Designing a minibinder against a DUF3224 domain

The target, a DUF3224 domain-containing protein: MVLTGAEFDEVGTITYAGRGSLKFTTVGVGHMGPSAVSGLNHGAVIWRITEGDGEFSGATGLITSNFTFSEQGDVVDNEYVRIYTP

The starting binder, 91 residues long: GLYKIKIKIIGKKVRVIINIRVDVDEEEFIEMLKRVFKNIAGADEVEEKKIADNKIVLFFYGESDDEDLIDIDENGLKPPLTVYLEIERLD

The two are predicted to dock like this:
């Protein structure tokens, strides 16, 4: 399958059982589409931490993601994470 | 088409909503989602159910390190549900 290009946004929650959770939204928009490498798509998205509870109360930060996925569904997601608590 | 995708990754306790517009036809898009999330879920099986004209649900069953997800049916151990996708076409 070949995409010509896609924009997307994401909203979500990550829960660490017994410890707390983090909520996030997308900074701007995410992008993905075909790459110059045959059979490989790639993209990028930024998440901003909007809320934390439990151990993450007052949390802020960003998660940046650069990812690829192949026509066979193989995924590589390189993330850079900085999250701070007061 | 324009899609809203609700994702629950059960073993990792992750829930995500994605709004995305793609230029491929729906059948091709659904097959891509199956391949990608089968790999993410480590899944052996994918079950598809059409619940409305514009809404399909995908259930991914595979290996999990969460002991609370292990299930047994009349044929023995059943692979646990590890990923759930609800795909709604908005246009």
């Amino acid at each position: 399958m070949v995409l010509t290009g896609a924009e997307f946004d994401e909203v979500g929650t990550i829960t660490y059982a017994g410890r707390g959770s983090l909520k996030f939204t997308t900074v701007g928009v995410g992008h993905m589409g075909p790459s110059a490498v045959s059979g490989l798509n790639h993209g990028a998205v930024i998440w901003r931490i909007t809320e934390g509870d439990g151990e993450f109360s007052g949390a802020t930060g960003l998660i940046t993601s650069n990812f690829t996925f192949s026509e066979q569904g193989d995924v590589v997601d390189n993330e850079y994470v900085r999250i701070y608590t007061p | 088409g324009l899609y809203k995708i609700k994702i629950k990754i059960i073993g990792k306790k992750v829930r995500v909503i994605i709004n995305i517009r793609v230029d491929v036809d729906e059948e091709e898009f659904i097959e891509m989602l199956k391949r990608v999330f089968k790999n993410i879920a480590g899944a052996d099986e994918v079950e598809e159910k059409k619940i409305a004209d514009n809404k399909i649900v995908l259930f991914f069953y595979g290996e999990s390190d969460d002991e609370d997800l292990i299930d047994i049916d009349e044929n023995g151990l059943k692979p646990p549900l590890t990923v759930y996708l609800e795909i709604e076409r908005l246009d």

The site is an exposed strand edge. The binder's second strand pairs with it through backbone hydrogen bonds to target D9, V11, T13 and T15, while the binder's first helix lies against the target's E71 to V75 stretch. All structures and binding effects here are computed estimates that only experiments could confirm. Every mutation is in the binder and is made on the incumbent, the best design so far.

1. Q: Is E28L deleterious to binding? A: Yes, it is predicted to be. The loop glutamate rests against target M1, whereas leucine meets target F56 and the binder docks differently. The new hydrophobic side chain may favor a competing, poorer arrangement.

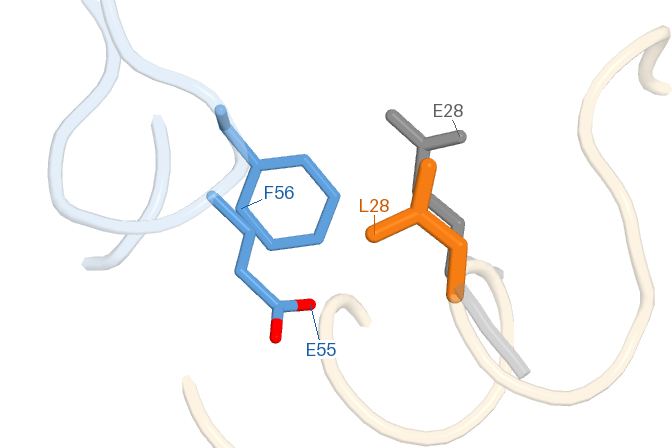
E28L near target E55 and F56, with the old binder laid onto the new pose; the old side chain is gray, the new one orange and target residues blue. Here and below, any dashes link polar atoms that lie close in one sampled model; the text goes by what most predictions agree on, which may be fewer bonds.

2. Q: Suppose we are choosing whether to order I20W. Does it bind better or worse than the incumbent? A: Worse; predicted binding drops. On the pairing strand, I20 fits against target A6, F8 and M32. Tryptophan keeps only M32, and the backbone pairing slips by a residue, suggesting that the ring is too bulky here.

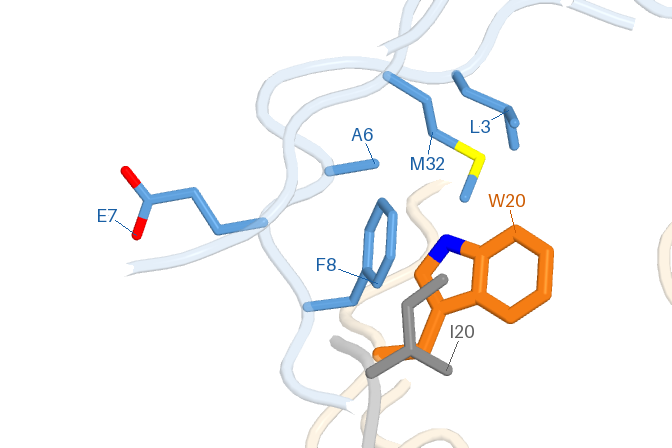
I20W with target A6, F8 and M32.

3. Q: Does V22I improve binding? A: Yes, in the prediction. This strand valine touches target L3, and isoleucine reaches A6 as well. The extra carbon probably fills out a hydrophobic patch, although binder I20 loses target M32 and binder D23 loses a hydrogen bond to target T4. V22I becomes the incumbent.

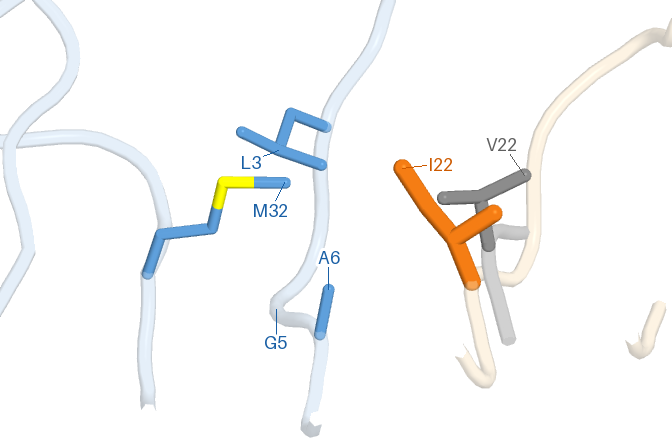
V22I with target L3, A6 and M32.

4. Q: Does I17D harm binding? A: No, it is predicted to be neutral. The backbone at 17 pairs with target T13 instead of V11, and binder R15 moves from target T13 to T15. The strand has slid two residues into a new register, with no net gain, so the incumbent stays.

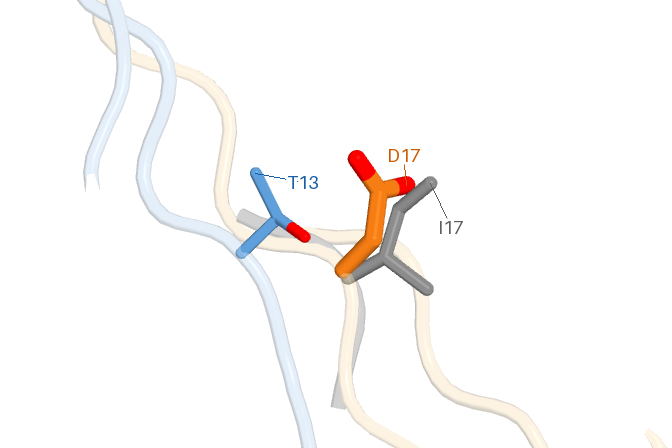
I17D with target T13, the old binder laid onto the new pose.

5. Q: If we order D68L, should we expect better or worse binding? A: Neither; the prediction is about the same. This loop position has no lasting contact with the target as aspartate or as leucine, which likely explains the indifference.

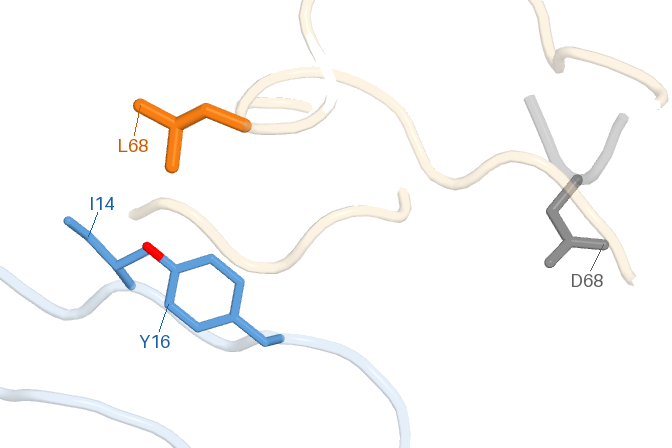
D68L with target I14 and Y16.

6. Q: Do V16R and I22V together improve binding? A: No, they make predicted binding far worse. V16 lies against target E10 and F24; arginine forms a salt bridge with E10 and touches W47, but leaves F24. Valine at 22 gives up target A6. Undoing the earlier gain probably costs something, and arginine may fit poorly here, but their shares are not separated.

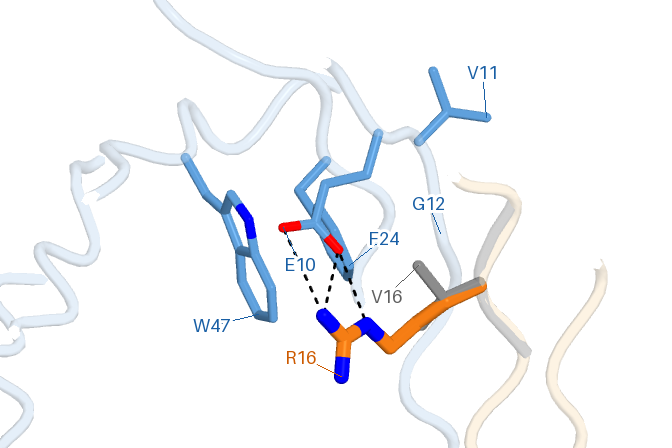
V16R with target E10, F24 and W47.

7. Q: Is N39D deleterious? A: Yes, severely: the prediction no longer settles on a reliable pose. From the helix, N39 hydrogen-bonds to the backbone of target Q72 and G73, and to D74. Aspartate lacks the amide's hydrogen-bond donor and would put a negative charge beside D74.

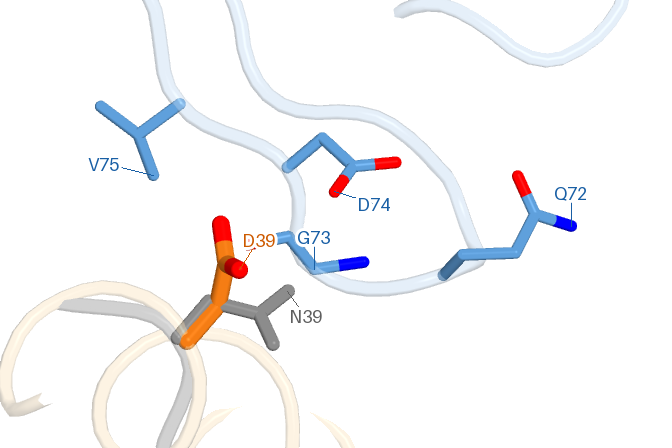
N39D laid onto the earlier pose, with target Q72, G73, D74 and V75.

8. Q: Would an order for N39L bring a better or a worse binder? A: Far worse by prediction, again with no trustworthy pose. Leucine is similar in size and uncharged, but its side chain cannot hydrogen-bond. Both replacements therefore point to the asparagine's amide as what this target turn needs.

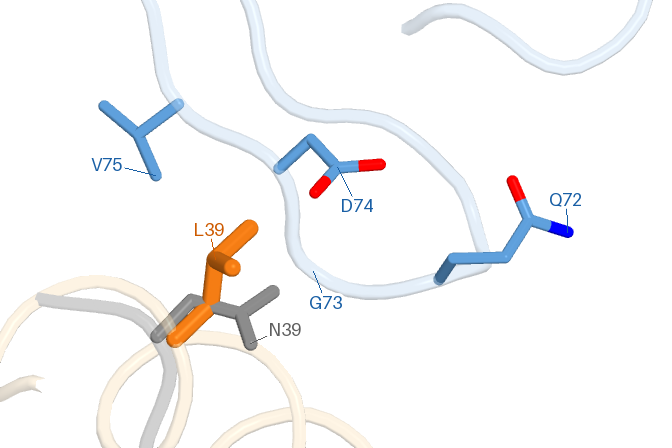
N39L laid onto the earlier pose, with target Q72, G73, D74 and V75.

9. Q: Do I18K and D23T improve binding? A: No, the pair is roughly neutral in the model. Position 18 trades packing against target F8 and E10 for contact with V11 and a salt bridge and backbone bond to D9. Position 23 only grazes the target either way. The strand pairing rearranges, and gains may offset losses. Neither mutation is kept.

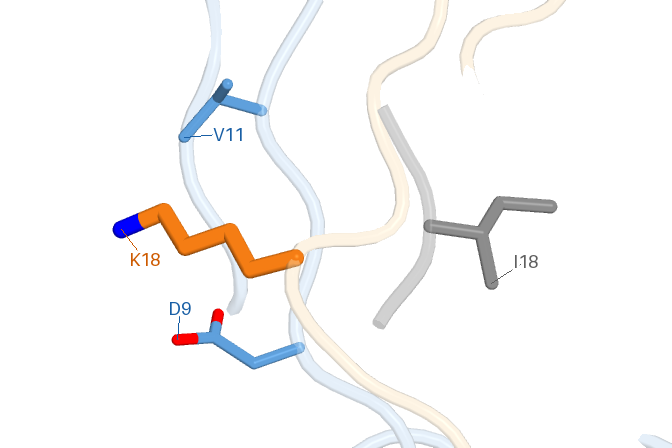
I18K with target D9 and V11, the old binder laid onto the new pose.

10. Q: Is combining I17D with I20R deleterious? A: No, it is predicted to be advantageous. The strand slides as in design 4, with D17 opposite target T13. Position 20 leaves target A6 and F8, and its arginine forms a salt bridge with E10. Since I17D alone is neutral, arginine plausibly makes the new register pay off. This pair becomes the incumbent.

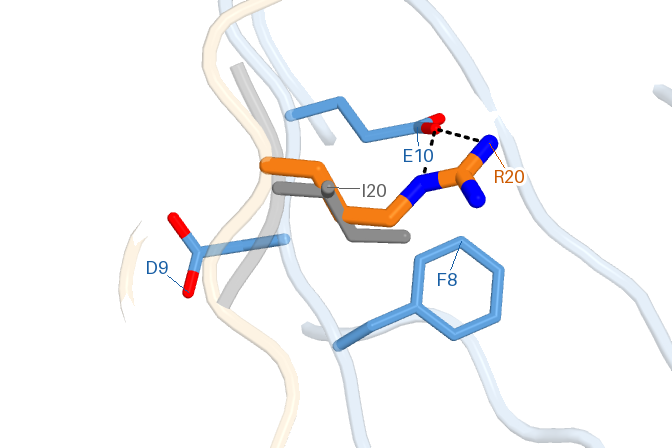
I20R with target F8, D9 and E10, the old binder laid onto the new pose.

11. Q: Consider ordering V16R on this background. Better or worse? A: Better; predicted binding improves. Valine now lies against target I14, and arginine keeps that contact while adding a salt bridge to E79. Binder R20 also gains target F8, and binder R21 bridges to target D9. Compared with design 6, the shifted strand gives arginine different neighbors, which seem to suit it. V16R joins the incumbent.

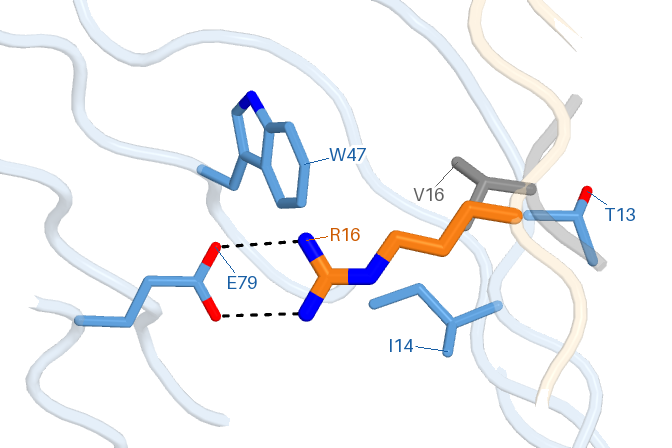
V16R with target I14, W47 and E79.

12. Q: Does R35I improve binding? A: No, the computed effect is roughly neutral. This helix position loses its hydrogen bond to the backbone of target E71 but still leans on Q72. That bond appears dispensable, and the incumbent stands.

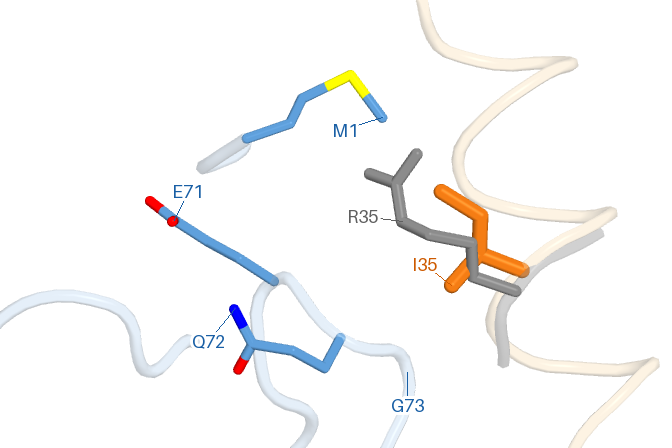
R35I with target E71 and Q72.

13. Q: Is D17N deleterious? A: Yes, the predicted loss is large, and no dependable pose emerges. D17 bonds to target T13 through its backbone, which asparagine could do too, so the contacts do not explain this. The charge may help select the register.

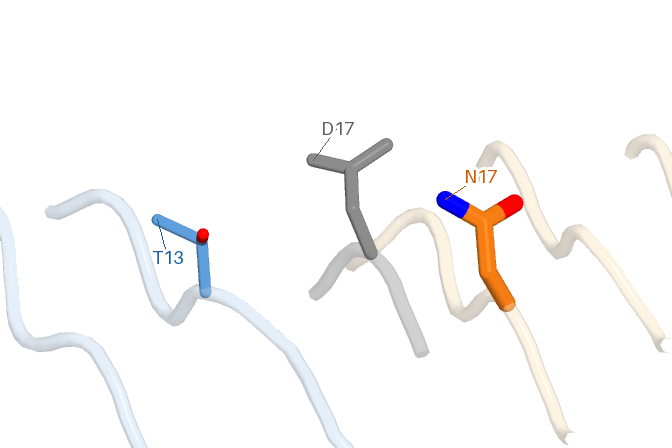
D17N laid onto the earlier pose, with target T13.

14. Q: Is R15E a better or worse variant to order? A: Neither; modelled binding is about the same. The backbone bond to target T15 survives the charge reversal, suggesting that the side chain matters little. Elsewhere, binder I18 gains target F24 while binder D23 loses its backbone bond to target E7.

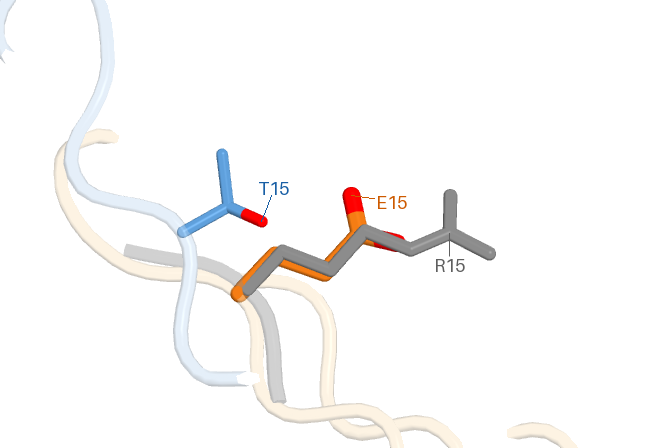
R15E with target T15.

15. Q: Does R16E improve binding? A: No, predicted binding is far worse, and the pose becomes uncertain. R16 lies along target I14 and pairs with E79. Glutamate would replace that attraction with repulsion, which supports a preference for positive charge here in this register.

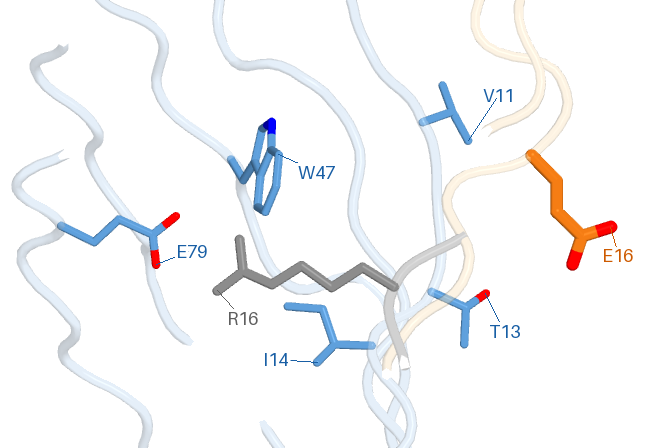
R16E laid onto the earlier pose, with target I14, W47 and E79.

16. Q: Is R20K deleterious? A: Yes, strongly so in the prediction. Lysine keeps the contact with target F8 and the salt bridge to E10, yet the pose shifts, and binder I18, I22 and V36 lose target W47, A6 and G73, respectively. Charge alone seems insufficient; arginine's reach and flat guanidinium group may hold the binder in place.

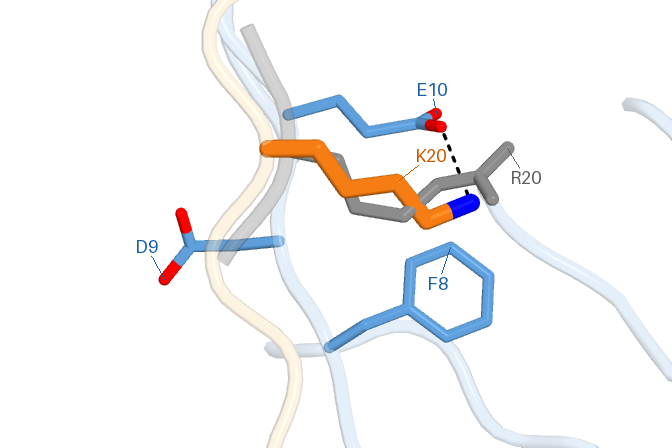
R20K with target F8, D9 and E10.

17. Q: Would ordering I18M with N19L give better or worse binding? A: Far worse, as computed. I18 nestles against target E10 and W47, whereas methionine only brushes its neighbors. Leucine at 19 keeps the backbone bond to target V11 and adds packing there, but binder R16 loses its bridge to target E79. Looser packing at 18 is a plausible cause, though neither mutation is tested alone.

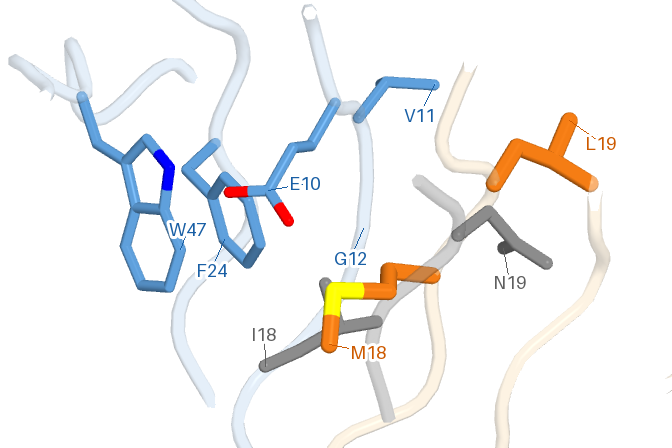
I18M and N19L with target E10, V11, F24 and W47.

18. Q: Does R21L improve binding? A: No, it is predicted to be roughly neutral. This strand position keeps its backbone bond to target D9 while losing the salt bridge and side-chain packing. That bridge may be too exposed to solvent to add much. The incumbent stays.

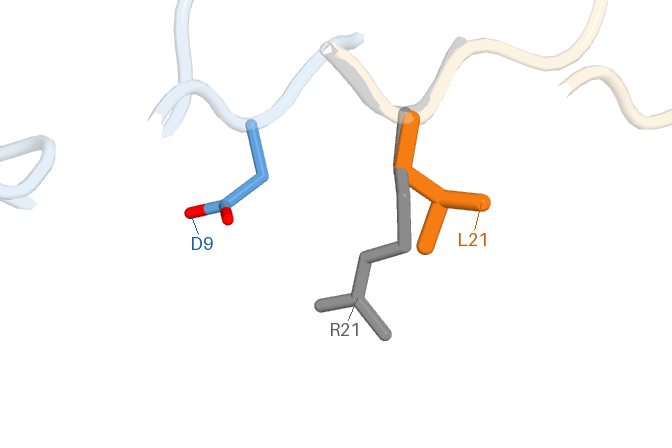
R21L with target D9.

The best design overall is design 11, carrying V16R, I17D, I20R and V22I. It has a confidently modelled interface and is predicted to bind far better than the start.

Its sequence: GLYKIKIKIIGKKVRRDINRRIDVDEEEFIEMLKRVFKNIAGADEVEEKKIADNKIVLFFYGESDDEDLIDIDENGLKPPLTVYLEIERLD

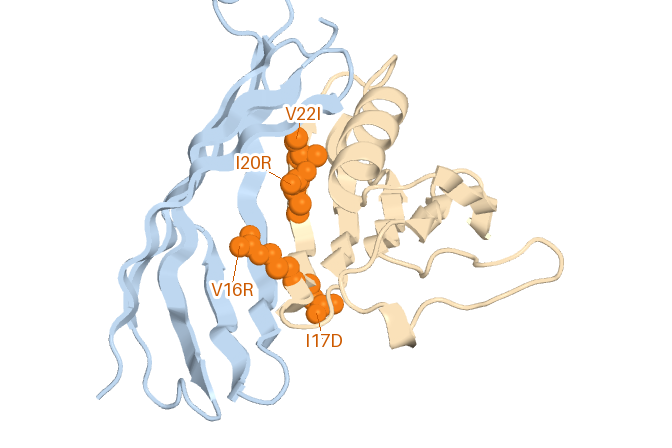
The final complex, with the target pale blue, the binder pale orange and side chains that differ from the start as orange spheres.

For this target, the predictions favor a binder strand paired along target E7, D9, V11, T13, T15 and A17. In that register they favor arginine at binder 16, reaching target E79, arginine at 20, against target F8 and E10, and aspartate at 17. Isoleucine at 18 and 22 supplies hydrophobic packing, against target W47 and the A6, F8 and M32 patch, respectively. On the helix, they favor asparagine at binder 39 for hydrogen bonds to the target's Q72 and G73 backbone, with binder V36 and I40 resting against target V75.

Binder positions 15, 21, 35 and 68 tolerate the replacements tried. The predictions argue against glutamate at 16, asparagine at 17, lysine at 20, aspartate or leucine at 39, and I18M combined with N19L, as well as tryptophan at 20 and leucine at 28 in the starting design. Judge each side chain in its register, since sliding the strand changes what it faces.